# Fitting a nanobody to the exposed strands of DsrB

This site on DsrB, a protein from Rouxiella badensis, asks a binder to cover aromatic side chains and pair with an exposed strand edge while accommodating the acids around them. Burying the rings can be favorable, but burying a carboxylate without a partner is costly. All structures and binding outcomes here are computational predictions, and none was measured.

Target sequence: MGQIMKVNDLVTVKTDGGVRREGTVLEVETFYEGVMYLVALEDYPAGIWFFNESQSKDGTFVEPRDA

Starting nanobody: DVQLVESGGGLVQAGGSLRVSCAASGRTSSIYTMGWFRQAPGKEREFVAAINWDIGSTYYADSVKGRFTISRDSAKNTVYLQMNSLKPEDTAVYYCAAPSRLIGGGTSRPRFYDYWGQGTQVTVSS

Folding the sequences together gives this model.
Amino acid sequence: MGQIMKVNDLVTVKTDGGVRREGTVLEVETFYEGVMYLVALEDYPAGIWFFNESQSKDGTFVEPRDA
Amino acid sequence: DVQLVESGGGLVQAGGSLRVSCAASGRTSSIYTMGWFRQAPGKEREFVAAINWDIGSTYYADSVKGRFTISRDSAKNTVYLQMNSLKPEDTAVYYCAAPSRLIGGGTSRPRFYDYWGQGTQVTVSS
């Protein structure tokens, strides 16, 4: 149950209305404030970036799938 | 490159409403996220709201939730911030910003935005 996902991990991403979409991590960037993930989705195979803030009050945008 | 121009600022009484606009021009075909920030005199620029219209996400700073609504008009590459129930504390220069990367959500820090407008002044009188 790691907090930081890695390249090729299967994940879900948060969208409007709380619906989570399935994706695959393509890149990971670590910042002081949190971790940014490039996540491939079905309609975005080159990926779209999501940011997980370290102390987020609104939960996390990127979560492990099948963890 | 991308140019952002804000408009619609002005003077409004507390409790009133105002809508500011951000028009994007230039190489806008890959711009799917825009955000609003504001800066009061002597303070750091703070996040207000952001929208990604491709995956359909909106997110707001706690201080404006329920009062401000971010939206867009894809026909004009224009994003709006509807500000209701305005307070003197909302007085600031409002900046729109866009990242150079495709961001789906979670970014509330100025460091993730590469393009910035020059700002529009909003003044809320008591």
């Amino acid at each position: 149950m790691g907090q930081i996902m890695k390249v090729n991990d299967l994940v879900t991403v948060k969208t409007d209305g709380g619906v989570r979409r399935e994706g695959t991590v393509l890149e990971v960037e670590t910042f002081y404030e949190g971790v940014m993930y490039l996540v491939a989705l079905e309609d975005y195979p080159a990926g779209i970036w999501f940011f997980n803030e370290s102390q987020s009050k609104d939960g996390t945008f990127v979560e492990p799938r099948d963890a | 490159d991308v140019q952002l121009v804000e408009s619609g600022g002005g003077l409004v009484q507390a409790g009133g409403s105002l809508r500011v606009s951000c028009a994007a021009s230039g190489r806008t075909s890959s711009i799917y996220t825009m955000g609003w920030f504001r800066q009061a005199p002597g303070k750091e620029r703070e996040f207000v709201a952001a929208i990604n219209w491709d995956i359909g996400s909106t997110y707001y700073a706690d201080s404006v939730k329920g009062r401000f609504t971010i939206s867009r008009d894809s026909a004009k590459n224009t994003v709006y911030l509807q500000m209701n129930s305005l307070k003197p504390e909302d007085t600031a220069v409002y900046y729109c910003a866009a990242p150079s990367r495709l961001i789906g959500g979670g970014t509330s820090r100025p460091r993730f935005y590469d393009y910035w407008g020059q700002g529009t002044q909003v003044t809320v009188s008591s």

Numbering runs sequentially along each chain, without an antibody scheme. Changes always refer to the nanobody, and DsrB residues are marked as the target's.

In the starting model, CDR3 paired its backbone with target W49 and F51, and its arginines reached target E29, E33 and E53. CDR2 lay against target D16, Y44, I48 and F50. Each step was compared with the working design, the best so far.

## The strand edge and the loops beside it

The first step, I55F+T58A+G104K+F112W, ranked worse. In CDR2, F55 gave up the isoleucine's packing on target I48 and F50, and A58 lacked the threonine's backbone hydrogen bond to target D16. In CDR3, K104 kept the strand pairing and reached target I48, F50 and F61, while W112 covered the same patch as the phenylalanine. The lysine may have displaced residue 55, though no change was isolated.

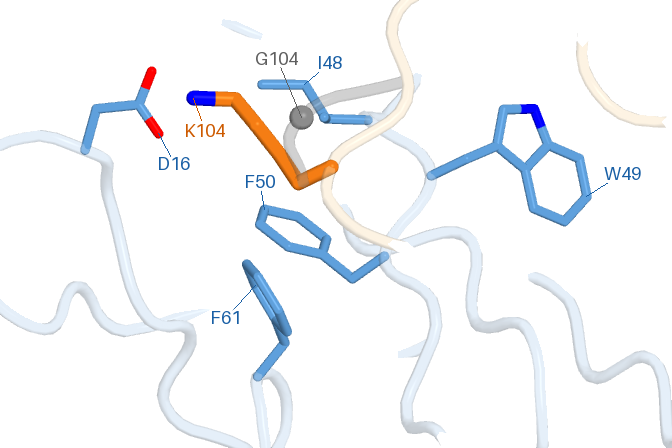
G104K near target I48, W49, F50 and F61, with the old side chain gray, the new one orange and target residues blue. In every panel, a dashed line is a polar contact in that particular model; the text counts only contacts that most of the models share.

R101S+G105I+G106E+R111N, all in CDR3, was predicted to be very harmful, and the model could not place the nanobody reliably. The arginines had formed salt bridges with target E29 and E33, and G105 had paired with the backbone of target F51. Losing those charges or crowding the strand edge could each have contributed.

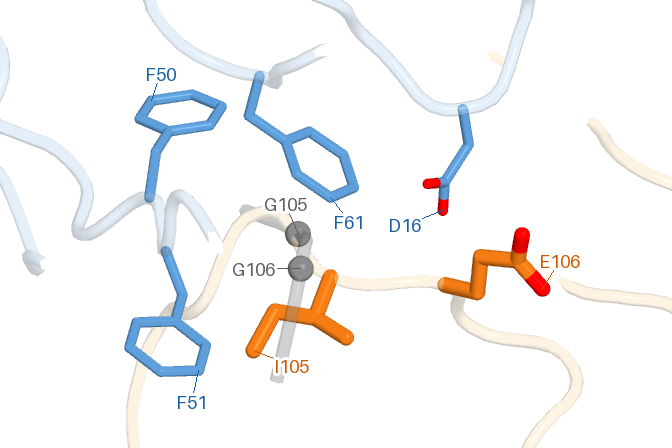
G105I and G106E beside target D16, F50, F51 and F61.

N52F+S57I+R101Y+L102F also ranked far worse, with no dependable pose. CDR2 residues 52 and 57 had made little contact, whereas R101 had rested on target M36 and W49, and L102 on target Y44 and I48. The contacts did not single out a cause.

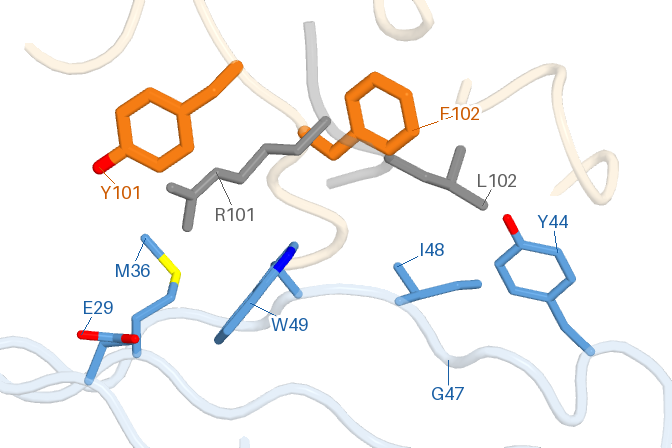
L102F and R101Y among target E29, M36, Y44, I48 and W49.

I55W alone was predicted to be harmful and left the placement uncertain. The isoleucine had fitted against target I48 and F50. Since phenylalanine had already failed to keep that packing, the spot probably suited a compact aliphatic group better than a ring.

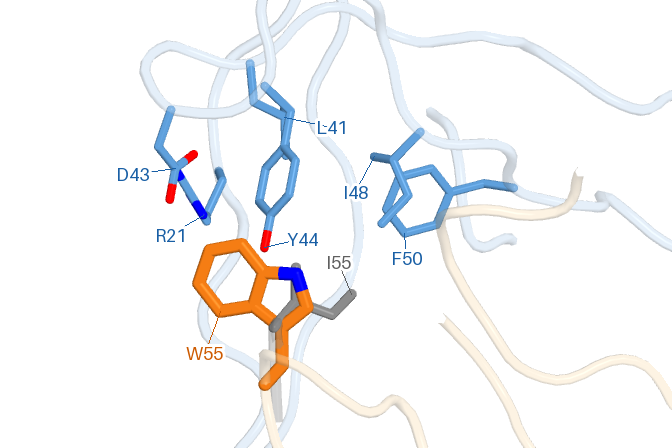
I55W laid onto the earlier design's pose, near target Y44, I48 and F50.

S57T+R101K+L102F+R109A ranked better and became the working design. Where serine had only grazed target D16, T57 packed against target T15 and F61, and nearby Y59 also gained contact with that F61. F102 retained the leucine's contact with target I48 and backbone bond to target W49. K101 stayed on target W49 but lost target M36 and the salt bridge to target E29, while A109 stayed on target E33 without the bridge to target E53. Those bridges were therefore dispensable in this combination, and better CDR2 packing may have supplied the gain.

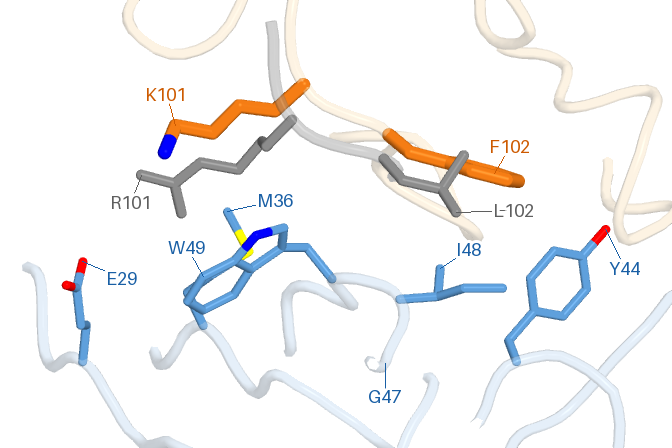
L102F and R101K beside target E29, M36, Y44, I48 and W49.

## The flanks at target Y44 and E33

D54F+R111W ranked far worse and yielded no credible complex. In CDR2, D54 had hydrogen-bonded to target Y44, while R111 had lain on target F31 and bridged to target E33. The new rings could reproduce neither the carboxylate nor the positive charge.

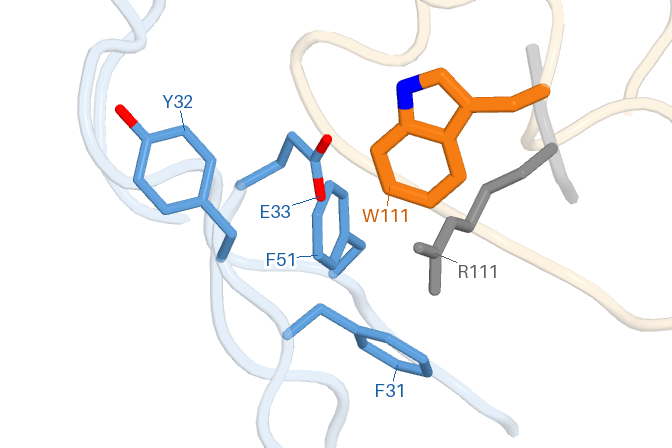
R111W near target F31, Y32, E33 and F51.

The CDR3 set F102Y+S108R+A109V+R111E was predicted to be strongly harmful, again without a settled pose. F102 had packed on target I48, S108 had hydrogen-bonded to target E53, and A109 had touched target E33. Glutamate at 111 would face that same E33 with a like charge, a plausible but unisolated liability.

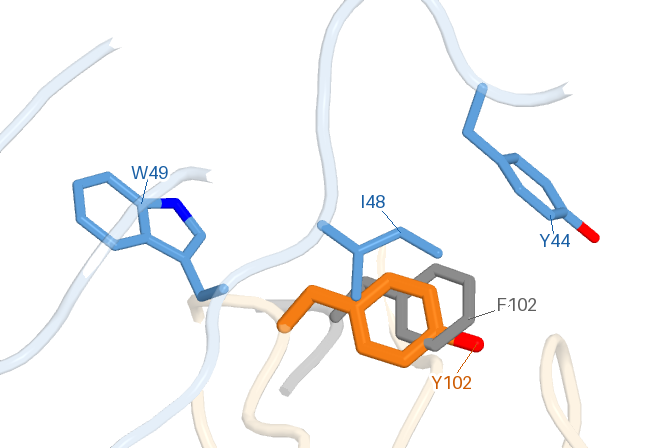
F102Y beside target Y44, I48 and W49.

## The surface between target D16 and F51

G104D by itself ranked far worse. The backbone bond to target W49 survived, but the new carboxylate lay against target F50, a poor partner for an acid. CDR2 also lost contacts: I55 with target I48, G56 with the backbone of target D16, and T57 with target T15. A side chain at 104 apparently disturbed the neighboring loop.

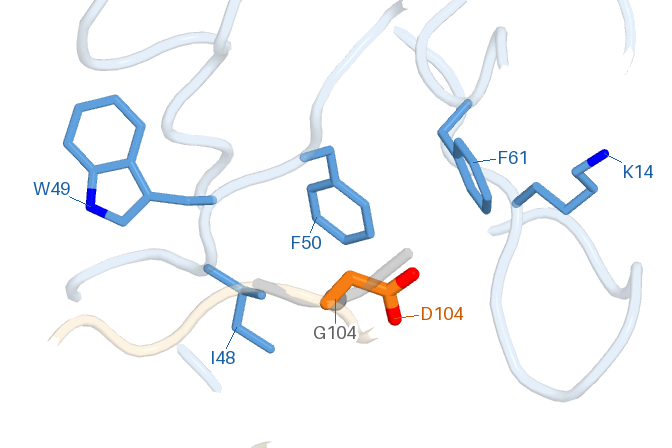
G104D among target K14, I48, W49, F50 and F61.

T58D+Y59S+F102Y+F112Y was predicted to be very harmful, and the nanobody shifted. The aspartate at 58 lost the threonine's hydrogen bonding to target D16, bringing acid near acid. S59 gave up the tyrosine's hydrogen bond to target E53 and its broad packing around target F61. In CDR3, Y102 added contact with target Y44, but Y112 lost target F31. The weakened CDR2 contacts were a likely contributor.

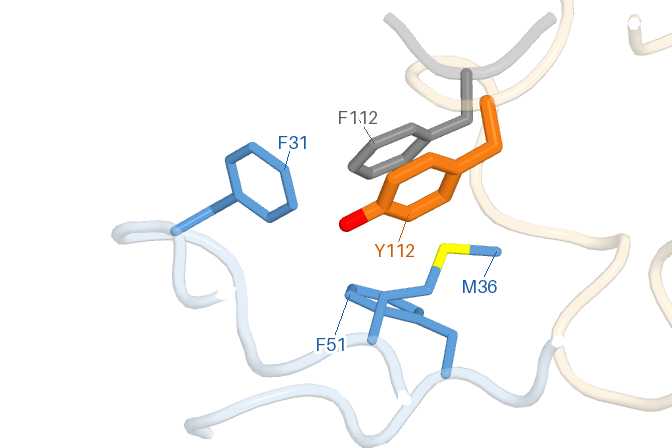
F112Y with target F31, M36 and F51.

D54A+T57L+K101R+F112R ranked far worse too. A54 still bonded to target Y44, through its backbone, L57 kept the threonine's packing partners, and R101 regained the salt bridge to target E29. However, R112 lacked the phenylalanine's contact with target F51, and I55 and Y59 lost some packing. The restored bridge seemingly could not offset a poorer fit elsewhere.

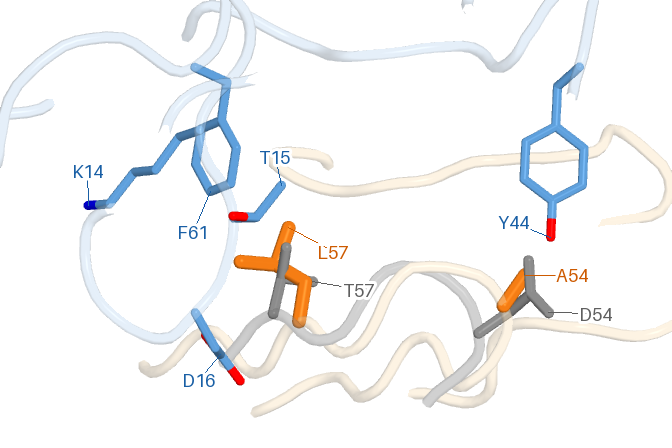
T57L and D54A near target T15, D16, Y44 and F61.

Y59F+R111P was predicted to do substantial harm, and no pose could be trusted. Phenylalanine removed the hydroxyl that had engaged target E53. Proline removed the charge facing target E33 and would also constrain the CDR3 backbone. Either change might have been responsible.

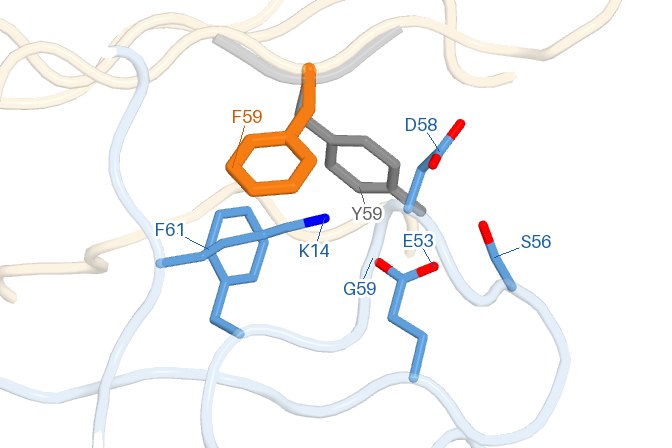
Y59F laid onto the earlier design's pose, near target E53, D58, G59 and F61.

## The faces around target W49 and F50

I103L was predicted to be helpful and was carried forward. This CDR3 isoleucine had only brushed target M36 and W49, whereas leucine packed against both. Moving the branch one carbon outward apparently improved the fit enough to outweigh the loss of I55's contact with target I48.

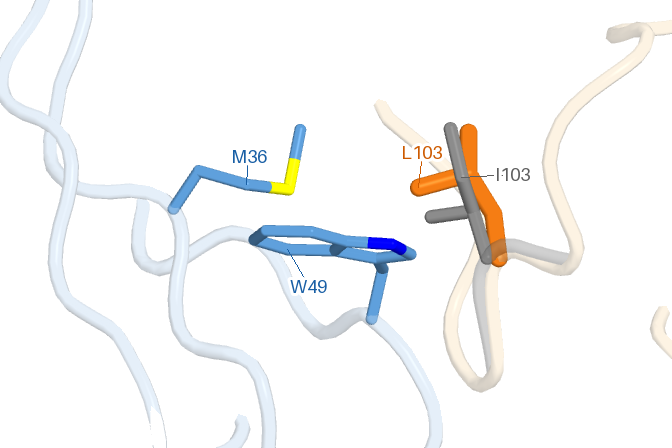
I103L against target M36 and W49.

D54I+T57V+G105R+T107F ranked far worse, with the binding mode unresolved. It removed the polar groups through which D54 had bonded to target Y44 and T107 to target E53, along with the hydroxyl of T57. It also put a long side chain at 105, close to target W49, F50 and F61. Lost hydrogen bonds and crowding were both possible causes.

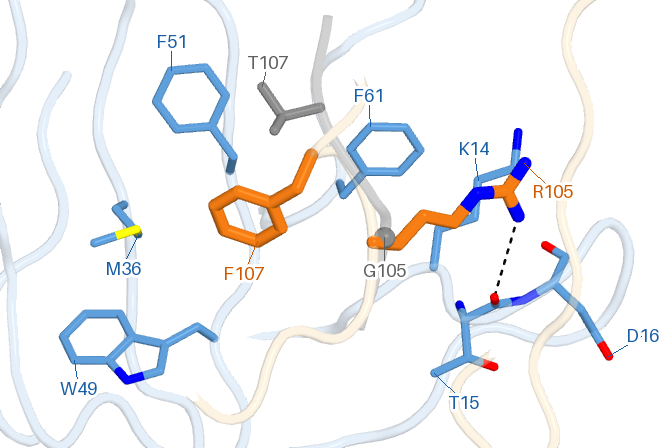
G105R and T107F near target D16, M36, W49, F51 and F61.

G56D+F112S was predicted to be severely harmful, and the nanobody adopted a different pose. Glycine had paired with the backbone of target D16, but the aspartate held no lasting contact. Serine merely grazed target F51, where phenylalanine had covered target F31, M36 and F51. Both loops thus lost a likely anchor.

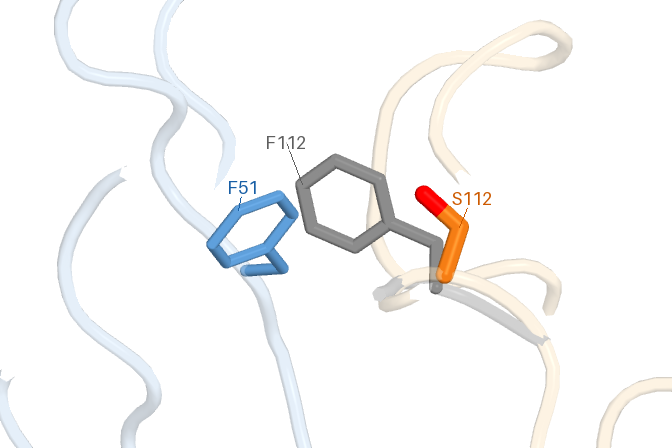
F112S near target F51, with the old binder laid onto the new pose.

The single CDR3 change G106Y ranked far worse. The tyrosine packed on target F61, which glycine had scarcely reached, but G56 and T58 lost their hydrogen bonds to target D16. The ring probably gained its contact by pushing CDR2 aside.

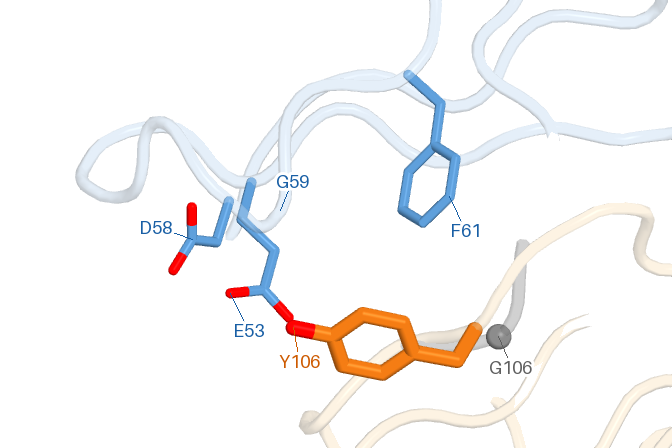
G106Y beside target E53, D58, G59 and F61.

G104F was predicted to be very harmful as well. The ring contacted target T15, I48, F50 and F61, and backbone pairing extended from target W49 to F51. Yet the pose shifted, with D54 losing target Y44, I55 losing target F50 and G56 losing target D16. Lysine, aspartate and phenylalanine at 104 had all coincided with lost CDR2 contacts, suggesting that the loops needed this space left open.

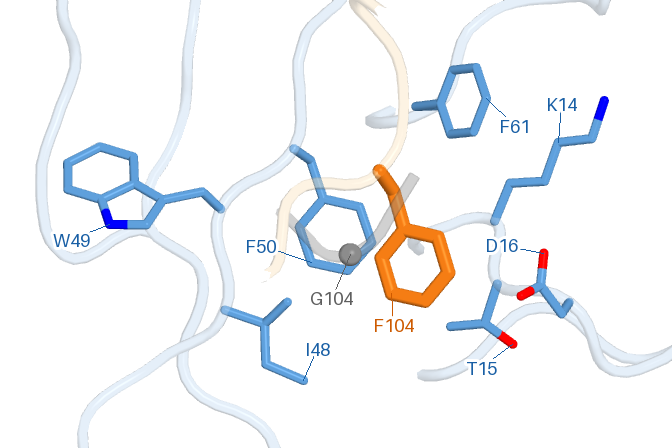
G104F among target T15, I48, W49, F50 and F61.

## Target D16 and the W49 ring

T58R+K101I ranked better and became the working design. R58 kept the backbone hydrogen bond to target D16 and added a salt bridge in place of the threonine's side-chain bond. I101 packed on target W49 as the lysine had, without a charge to accommodate. Both made chemical sense, but their contributions could not be separated.

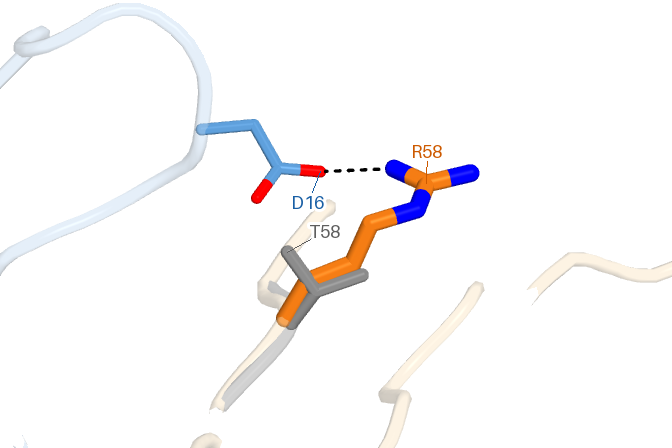
T58R next to target D16.

R58E+I101H+L103A+G106D ranked far worse and gave no reliable placement. It reversed the charge facing target D16, made residue 101 more polar, trimmed the leucine lying on target M36 and W49, and added an acid near target F61. Any of these could have hurt.

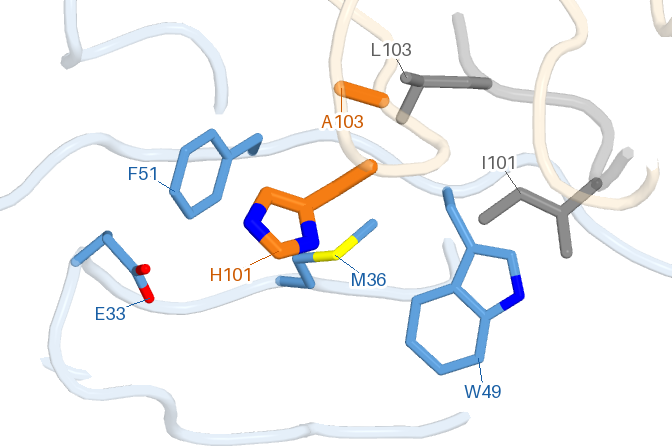
L103A and I101H near target E33, M36, W49 and F51.

## What DsrB asks of a binder

The best design carried S57T+T58R+R101I+L102F+I103L+R109A. It ranked far better than the start, and its interface was predicted with confidence.

Final nanobody: DVQLVESGGGLVQAGGSLRVSCAASGRTSSIYTMGWFRQAPGKEREFVAAINWDIGTRYYADSVKGRFTISRDSAKNTVYLQMNSLKPEDTAVYYCAAPSIFLGGGTSAPRFYDYWGQGTQVTVSS

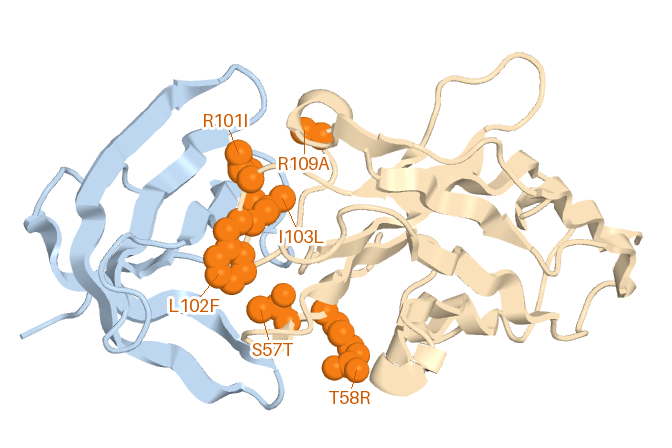
The whole final complex, with the target pale blue, the binder pale orange and side chains that differ from the start as orange spheres.

The predictions favored a CDR3 that paired its backbone with target W49 through residues 102 and 104 and covered the surrounding nonpolar surface. I101 and L103 lay on target W49, F102 on target Y44 and I48, and F112 on target F31, M36 and F51. In CDR2, compact I55 met target Y44 and F50, and T57 met target T15 and F61.

Around that core, the favored design offered partners to the target's acids: R58 for target D16, R111 for target E33, framework K65 for target D58, and the hydroxyls of Y59, T107 and S108 for target E53. D54 hydrogen-bonded to target Y44. Most of these preferences rested on combined changes or on contacts alone, and salt bridges from 101 and 109 were not required.

The predictions argued most directly against replacing glycine at 104 or 106 and against tryptophan at 55. With less certainty, they favored keeping G56 and G105 and avoiding acids at 58 and 111. Added bulk was best avoided wherever it cost CDR2 its hold on target D16.